# Substitutions in a nanobody against a bacterial Trm112 family protein

The starting design was a 117-residue nanobody (VHH), modelled with all three CDR loops against a bacterial Trm112 family protein.

Target sequence: MPIKDELLKILCCPVSKETVRMMTKKELEQVNSHITDSSCILIEFRSVGGEIIDQKLEEGLITIDEKIIYQVRNNIPHMIPEQGIYVPIDFQFTQLEAT

Starting nanobody: DVQLVESGGGVVQPGGSLRLSCVASGYTGTFLIMGWYRQAPGKEREKVAHIDSNRNTNYADSAKGRFTISRDESKNTVYLQMNSLRPEDTAAYYCRAYDGDDKEIYWGQGTLVTVSS

Backbone model:
């Protein structure tokens, strides 16, 4: 069952308490391309608990300020503080196209 | 076909006030989250404030007590009332809307705010 707007309204980052939203498809693709690129050691996605993220994300929640990602697997948000994924300071999402 | 159009920017003296508006067109639903971001020359874009569809608000520390975000539910419009403006508030201010149904983000083109004596 997809995450509904009603659930998003009550979720917040357990680390920063910032509001979260679902990642866009473009954002997810950008993150996953860096995770699977073994030659890109300067851009490292690491969990709050210290684990390096080396497998593609299925879906994600991201803080409104774009600092922390939480995995969503099988439509279940994994909102445990230690499982948050830092967005590296050097990583920049591509600006979205105007529609 | 969603477009966000900001207005209300301009030049004001320190201590002055401005009210920014952002009107969405091409969208008939309710955005889950709307907000204001700003980018000063040579700096990264930063969140100023956001407001959800239940009117819960969140402010950056630099905006608390001086700025107020509000929204008009019937018009898909978000406002930023900026009081007690300081030179460091000088920036381009951008409206942003998040559509939870389509998982899409829309940005406005920005409106320039200059605070100078």
């Amino acid at each position: 069952m997809p995450i509904k707007d009603e659930l998003l309204k009550i979720l917040c980052c357990p680390v920063s308490k910032e509001t979260v939203r679902m990642m866009t498809k473009k954002e997810l693709e950008q993150v996953n391309s860096h995770i699977t690129d073994s030659s890109c050691i300067l851009i490292e996605f690491r969990s709050v608990g210290g684990e390096i993220i080396d497998q593609k994300l299925e879906e994600g929640l991201i803080t409104i300020d774009e600092k922390i990602i939480y995995q969503v697997r099988n439509n279940i948000p994994h909102m445990i503080p230690e499982q948050g994924i830092y967005v590296p300071i050097d990583f920049q999402f591509t600006q979205l196209e105007a529609t | 076909d969603v477009q966000l159009v900001e207005s209300g920017g301009g030049v004001v003296q320190p201590g002055g006030s401005l009210r920014l508006s952002c009107v969405a067109s091409g969208y008939t639903g309710t955005f889950l989250i709307m907000g204001w971001y700003r980018q000063a020359p040579g700096k990264e874009r930063e969140k100023v404030a956001h407001i959800d569809s239940n009117r819960n608000t969140n402010y950056a520390d630099s905006a608390k007590g001086r700025f107020t975000i509000s929204r008009d539910e019937s018009k898909n419009t978000v406002y930023l009332q900026m009081n007690s403006l300081r030179p460091e508030d000088t920036a381009a201010y951008y409206c942003r809307a998040y559509d939870g149904d389509d998982k899409e983000i829309y940005w406005g083109q920005g409106t320039l705010v200059t605070v100078s004596s």

Every structure and binding effect here was computed rather than measured. Numbering runs sequentially along each chain, without an antibody scheme.

In CDR1, Leu32 rested against target Asp5, Leu8 and Lys9, and Ile33 against target Ile64. In CDR2, His50 and Ser53 hydrogen-bonded to target Thr19 and Lys9, respectively. In CDR3, Tyr98, Lys103 and Ile105 covered a patch formed by target Arg21, Met22 and Thr24. Salt bridges joined binder Lys47, Arg96 and Lys103 to target Glu18, Glu66 and Glu59. Like charges also met, with binder Arg96 near target Arg21 and binder Asp101 near target Asp5.

Each trial was compared with the working design, the best sequence up to that point.

## Trial 1: Ser53Glu and Tyr98Ile

Ser53Glu with Tyr98Ile was disfavored by the calculation. Ser53 had hydrogen-bonded to target Lys9, while Tyr98 had lain against target Arg21 and Met22 and bonded to the latter's backbone. Isoleucine's side chain cannot make that bond, but the variant had no reliable pose, and neither substitution could be blamed alone.

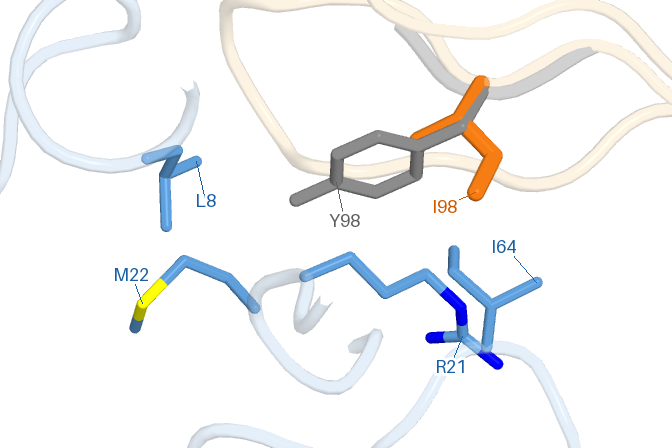
Tyr98Ile overlaid on the earlier pose, with the old side chain gray, the new one orange, and target Leu8, Arg21, Met22 and Ile64 blue. Each close-up shows one of several predicted models, with close polar atoms joined by dashes; the description keeps to bonds found in a majority of the models.

## Trial 2: Ser53Ile

Ser53Ile was about neutral by the score and was not kept. The hydrogen bond to target Lys9 gave way to packing on the same residue. Lysine offers both a polar tip and a hydrocarbon stem, so the exchange may have been roughly even.

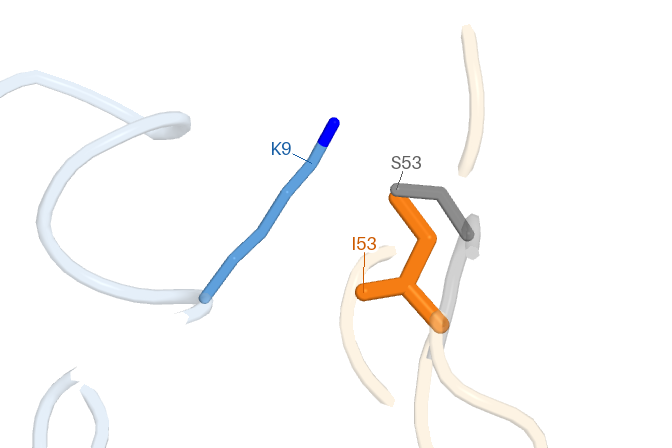
Ser53Ile beside target Lys9.

## Trial 3: Glu104Gly

The predicted effect of Glu104Gly was negative. This CDR3 glutamate had only grazed target Thr24, and the variant could not be placed with confidence, so contacts did not explain the loss. Glycine may have loosened the loop.

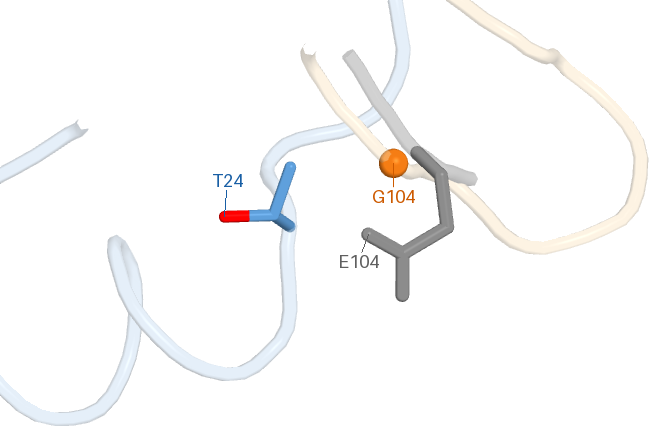
Glu104Gly near target Thr24.

## Trial 4: Ile105Val

Ile105Val was favored by the calculation and entered the working design. Valine, one carbon smaller, packed against target Arg21 and Thr24 as isoleucine had. Nonpolar contact was preserved, but the unchanged partners left the gain unexplained.

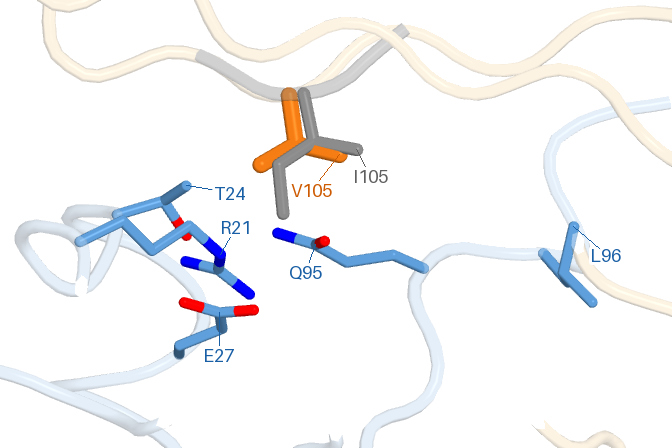
Ile105Val among target Arg21, Thr24, Glu27, Gln95 and Leu96.

## Trial 5: Ile33Ala and Lys103Tyr

Ile33Ala with Lys103Tyr was superior by the score, and both were carried forward. Ala33 still touched target Ile64. Tyr103 retained the packing on target Met22 and traded the salt bridge with target Glu59 for a hydrogen bond to the backbone of target Ile3. Tyrosine plausibly suited this site because its ring can cover methionine while its hydroxyl reaches a backbone group.

The pose also shifted. Binder His50 gained a hydrogen bond to target Glu18 and packing on target Asp65, and binder Asp52 bonded to target Thr19. Binder Leu32, Tyr37 and Lys47 lost their respective links to target Asp5, Ile64 and Glu18. The benefit could not be divided between the substitutions.

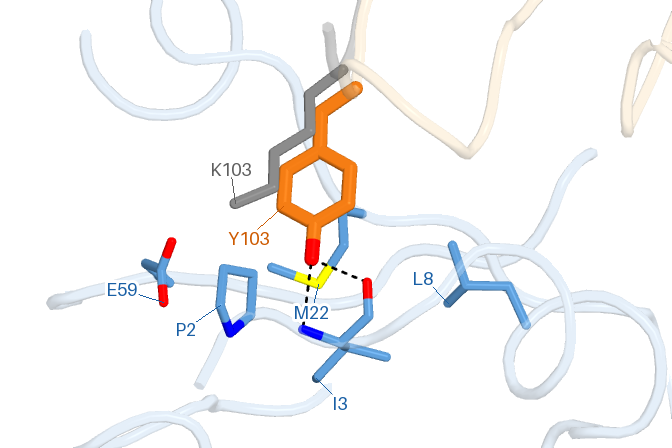
Lys103Tyr with target Pro2, Ile3, Leu8, Met22 and Glu59.

## Trial 6: Gly100Leu

Gly100Leu was strongly disfavored by the calculation. Gly100, in CDR3, had brushed target Ile3, Asp5 and Leu8, and no dependable pose emerged with leucine. A glycine with little contact can still matter, perhaps by permitting a close approach or an unusual backbone turn.

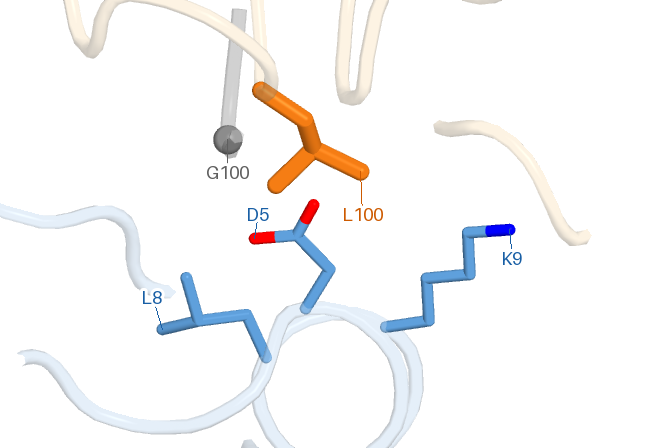
Gly100Leu facing target Asp5, Leu8 and Lys9.

## Trial 7: Thr30Tyr and Asp52Asn

Thr30Tyr with Asp52Asn had a large negative predicted effect. The backbone of Thr30, in CDR1, had hydrogen-bonded to target Lys9, and Asp52, in CDR2, had bonded to target Thr19. The new pose was uncertain, and either added bulk or lost charge could have been responsible.

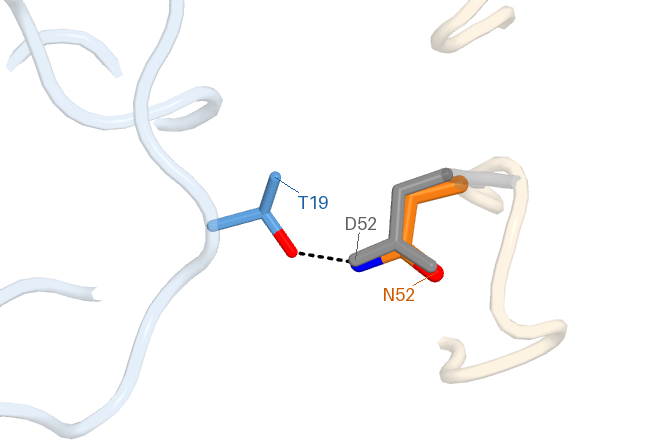
Asp52Asn beside target Thr19.

## Trial 8: Asp52Thr

Asp52Thr was inferior by the score. Threonine packed against target Thr19 but lost the hydrogen bond that aspartate had made. This suggested that the site preferred a well-placed acceptor, such as a carboxylate, to simple contact.

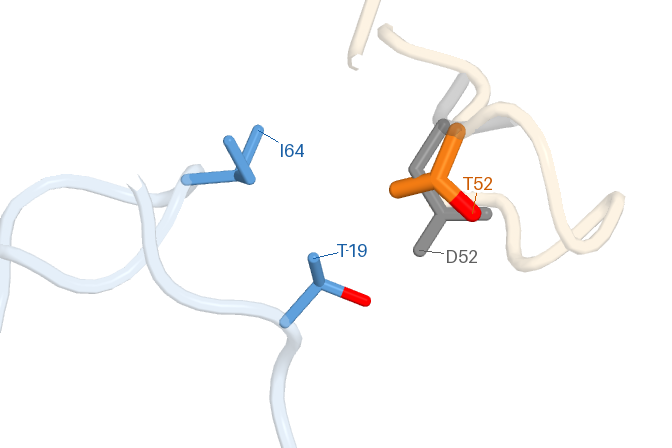
Asp52Thr with target Thr19 and Ile64.

## Trial 9: Asn58Glu and Gly100Ser

The calculation strongly disfavored Asn58Glu with Gly100Ser. Asn58, in CDR2, had lightly touched target Glu18 and Asp65, so a new negative charge there may have been repelled. Serine also added a side chain near target Asp5 and Leu8. With no trustworthy pose, the cause remained open.

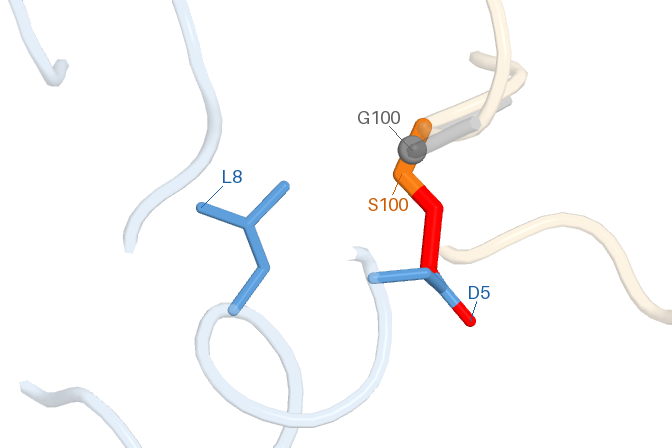
Gly100Ser near target Asp5 and Leu8.

## Trial 10: Ala33Leu and Arg96Lys

Ala33Leu with Arg96Lys was far inferior by the score. Ala33 had rested on target Ile64, and Arg96 had formed salt bridges with target Glu27 and Glu66 despite nearby target Arg21. Leucine may have crowded the shifted interface, or lysine may have failed to span both acids, but no reliable pose was available to check.

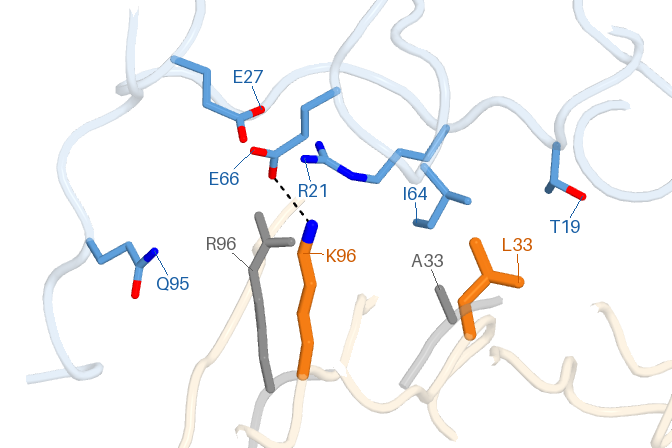
Arg96Lys and Ala33Leu with target Thr19, Arg21, Glu27, Ile64, Glu66 and Gln95.

## Trial 11: Ala33Leu and Gly100Ile

The predicted effect of Ala33Leu with Gly100Ile was strongly negative, and the pose was unresolved. Both enlarged small residues, one facing target Ile64 and the other target Ile3, Asp5 and Leu8. Given the result for Gly100Leu, losing the glycine may have been enough.

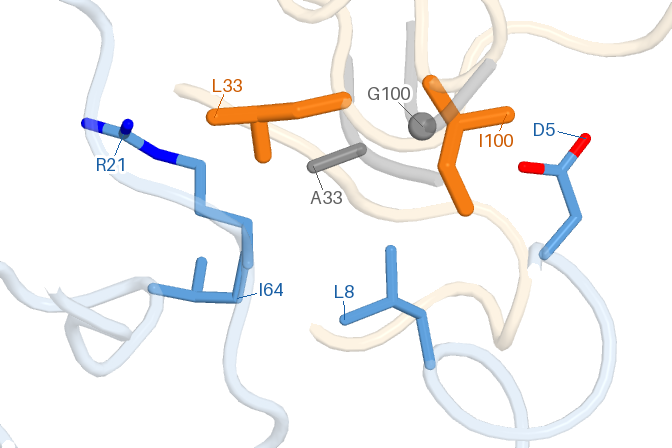
Gly100Ile and Ala33Leu with target Asp5, Leu8, Arg21 and Ile64.

## Trial 12: Asp101Gln

Asp101Gln left the score essentially unchanged and was not adopted. Glutamine kept the packing against target Asp5 while removing the like-charge pairing. That repulsion apparently cost little, or its relief was offset elsewhere.

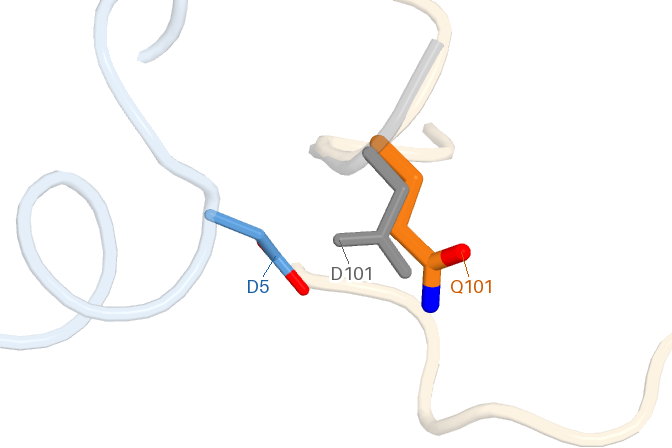
Asp101Gln beside target Asp5.

## Trial 13: Gly100Arg

Gly100Arg was heavily disfavored by the calculation. Arginine could in principle have paired with target Asp5, which the glycine had skimmed, yet no convincing pose resulted. Space or loop shape seemed to matter more here than complementary charge.

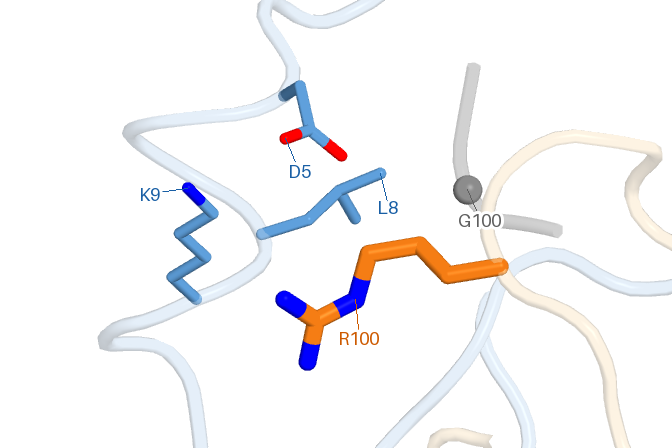
Gly100Arg facing target Asp5, Leu8 and Lys9.

## Trial 14: Asp101Ile and Tyr103Lys

Asp101Ile with Tyr103Lys was far inferior by the score, with no secure pose. Restoring lysine removed the ring on target Met22 and the hydroxyl available to the backbone of target Ile3, while isoleucine put a nonpolar group where aspartate had met target Asp5. Either could have hurt.

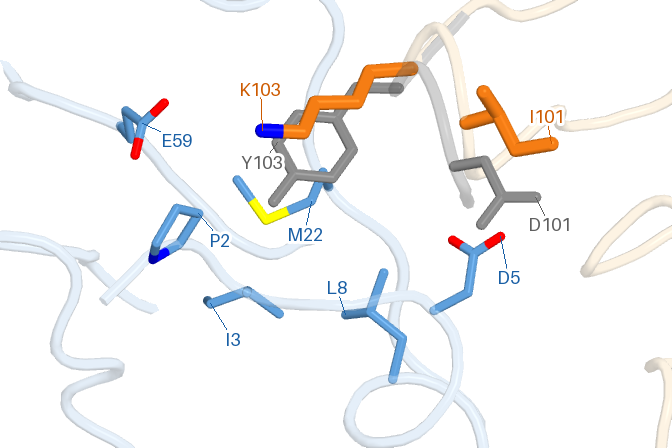
Tyr103Lys and Asp101Ile with target Pro2, Ile3, Asp5, Leu8, Met22 and Glu59.

## Trial 15: Ser53Tyr and Val105Phe

Ser53Tyr with Val105Phe had a large positive predicted effect, and both joined the working design. Ser53 had by then only grazed target Lys9, whereas Tyr53 bonded to its backbone and packed against both it and target Thr19. Val105 had been touching only target Thr24, whereas Phe105 also reached target Arg21. The broad rings probably covered these side chains more fully, although their separate contributions were unknown.

Elsewhere, binder Leu32 gained packing on target Thr19, and binder Arg96 exchanged its salt bridge with target Glu27 for a hydrogen bond to target Gln95. Binder His50 and Asn54 lost hydrogen bonds to target Glu18 and Lys9, respectively.

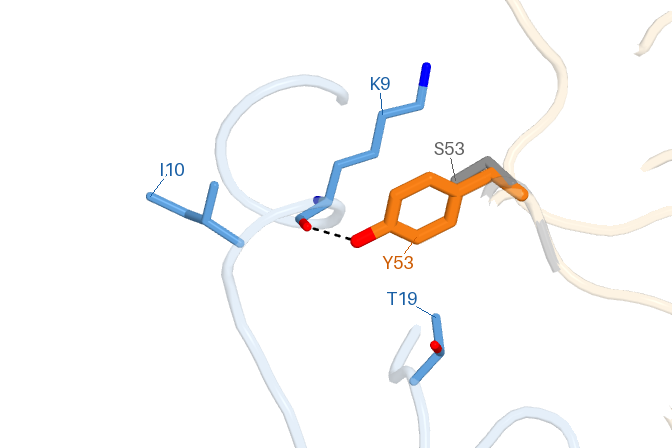
Ser53Tyr with target Lys9, Ile10 and Thr19.

## Trial 16: Thr30Ile and Gly100Ser

Thr30Ile with Gly100Ser was strongly disfavored by the calculation. Ile30 packed on target Asp5 and Lys9 in place of threonine's backbone hydrogen bond, and Ser100 bonded to target Asp5. However, binder Leu32 and Tyr53 both left target Thr19, and Tyr53 lost its bond to the target backbone. These losses may have outweighed the new contacts.

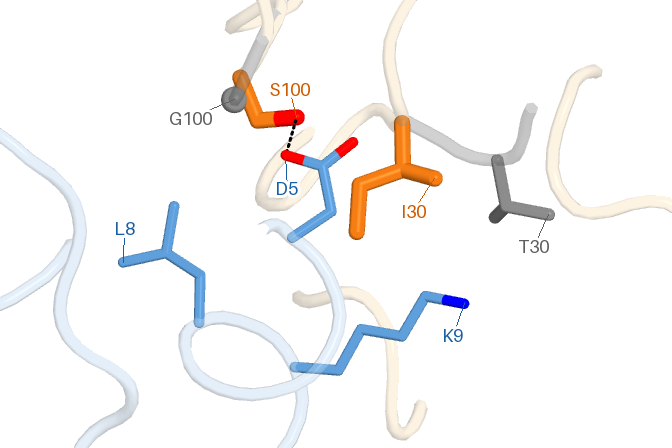
Thr30Ile and Gly100Ser with target Asp5, Leu8 and Lys9.

## Trial 17: Ala33Val and Gly100Ser

Ala33Val with Gly100Ser was inferior by the score. Valine preserved the contact with target Ile64, and serine again bonded to target Asp5. Binder Thr30 swapped its backbone bond to target Lys9 for packing there and a bond to target Asp5. Binder Leu32 and His50 lost packing on target Thr19 and Asp65, suggesting a poorer overall fit.

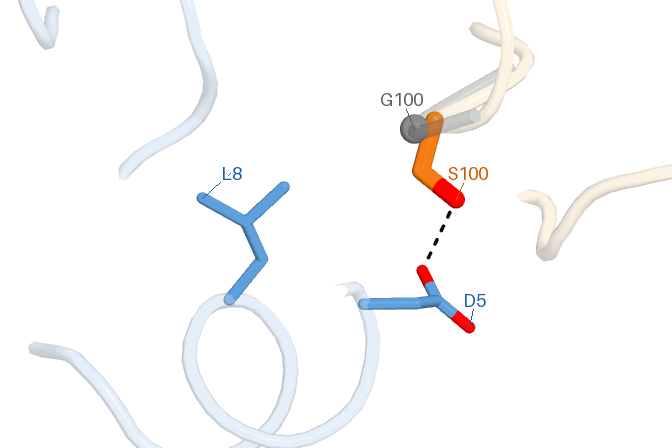
Gly100Ser beside target Asp5 and Leu8.

## Trial 18: Asn56Lys and Gly100Ser

The predicted effect of Asn56Lys with Gly100Ser was strongly negative. Asn56, in CDR2, had lacked a steady partner, and lysine scarcely reached target Lys17. Ser100 bonded to target Asp5, binder Thr30 rearranged as before, and binder Leu32 and Tyr53 came off target Thr19. The recurring pattern pointed toward the serine.

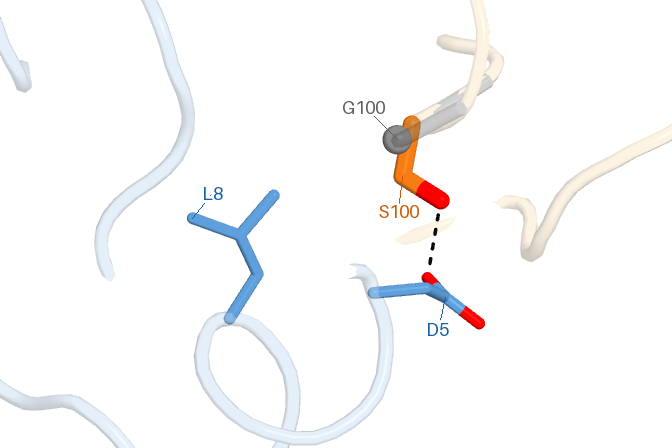
Gly100Ser with target Asp5 and Leu8.

## Trial 19: Gly100Ser

Gly100Ser alone was far inferior by the score, so glycine stayed. Serine bonded to target Asp5, binder Thr30 rearranged again, and binder Asn54 gained a bond to the backbone of target Lys9. Binder Tyr53 lost its own bond to that backbone, and binder Leu32 left target Thr19. Even this small side chain appeared to unsettle the neighboring loops, at a cost the new hydrogen bonds did not repay.

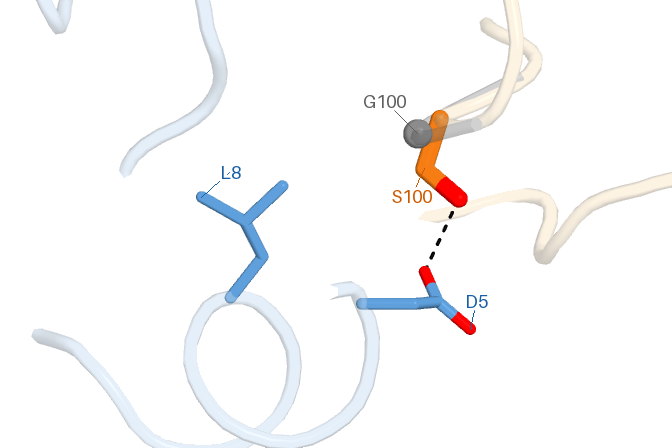
Gly100Ser facing target Asp5 and Leu8.

## The final design

The best design came from trial 15 and carried Ile33Ala, Ser53Tyr, Lys103Tyr and Ile105Phe relative to the start. It was far superior to the starting design by the score, and its interface was predicted with confidence.

Final nanobody: DVQLVESGGGVVQPGGSLRLSCVASGYTGTFLAMGWYRQAPGKEREKVAHIDYNRNTNYADSAKGRFTISRDESKNTVYLQMNSLRPEDTAAYYCRAYDGDDYEFYWGQGTLVTVSS

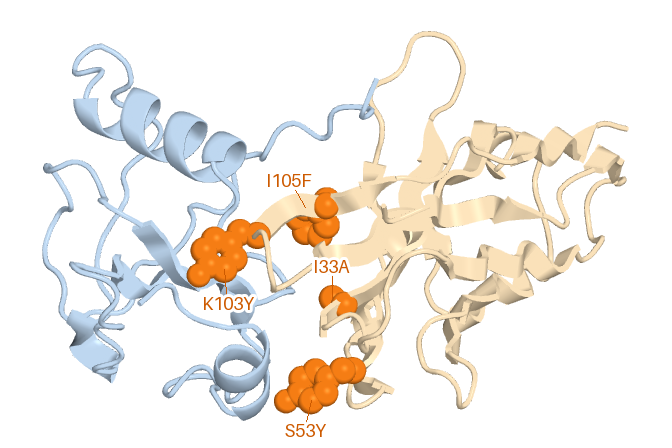
The final complex, with the target pale blue, the binder pale orange, and side chains that differ from the start as orange spheres.

## What this target wants from a binder

The predictions favored aromatic side chains on two target patches. Binder Tyr53 covered target Lys9 and Thr19, while binder Tyr98, Tyr103 and Phe105 covered target Arg21, Met22 and Thr24. Each of these tyrosines also hydrogen-bonded to the target backbone. A small alanine at binder position 33 sat against target Ile64. The retained substitutions arrived in pairs, so the evidence supported them as combinations.

Around these patches, the predictions preferred hydrogen-bonding aspartate to threonine at binder position 52, opposite target Thr19. Binder Leu32 and His50 supplied further packing, binder Arg96 and Tyr37 met target Gln95, and framework Arg45 formed a salt bridge with target Glu97, though none of these was tested alone.

The clearest predicted preference was for glycine at binder position 100, where every replacement tried was disfavored, whether small, bulky or charged. The calculation also argued against glycine at binder position 104 and, only in paired substitutions, against leucine at position 33. Removing the like charge at binder position 101 brought no predicted gain.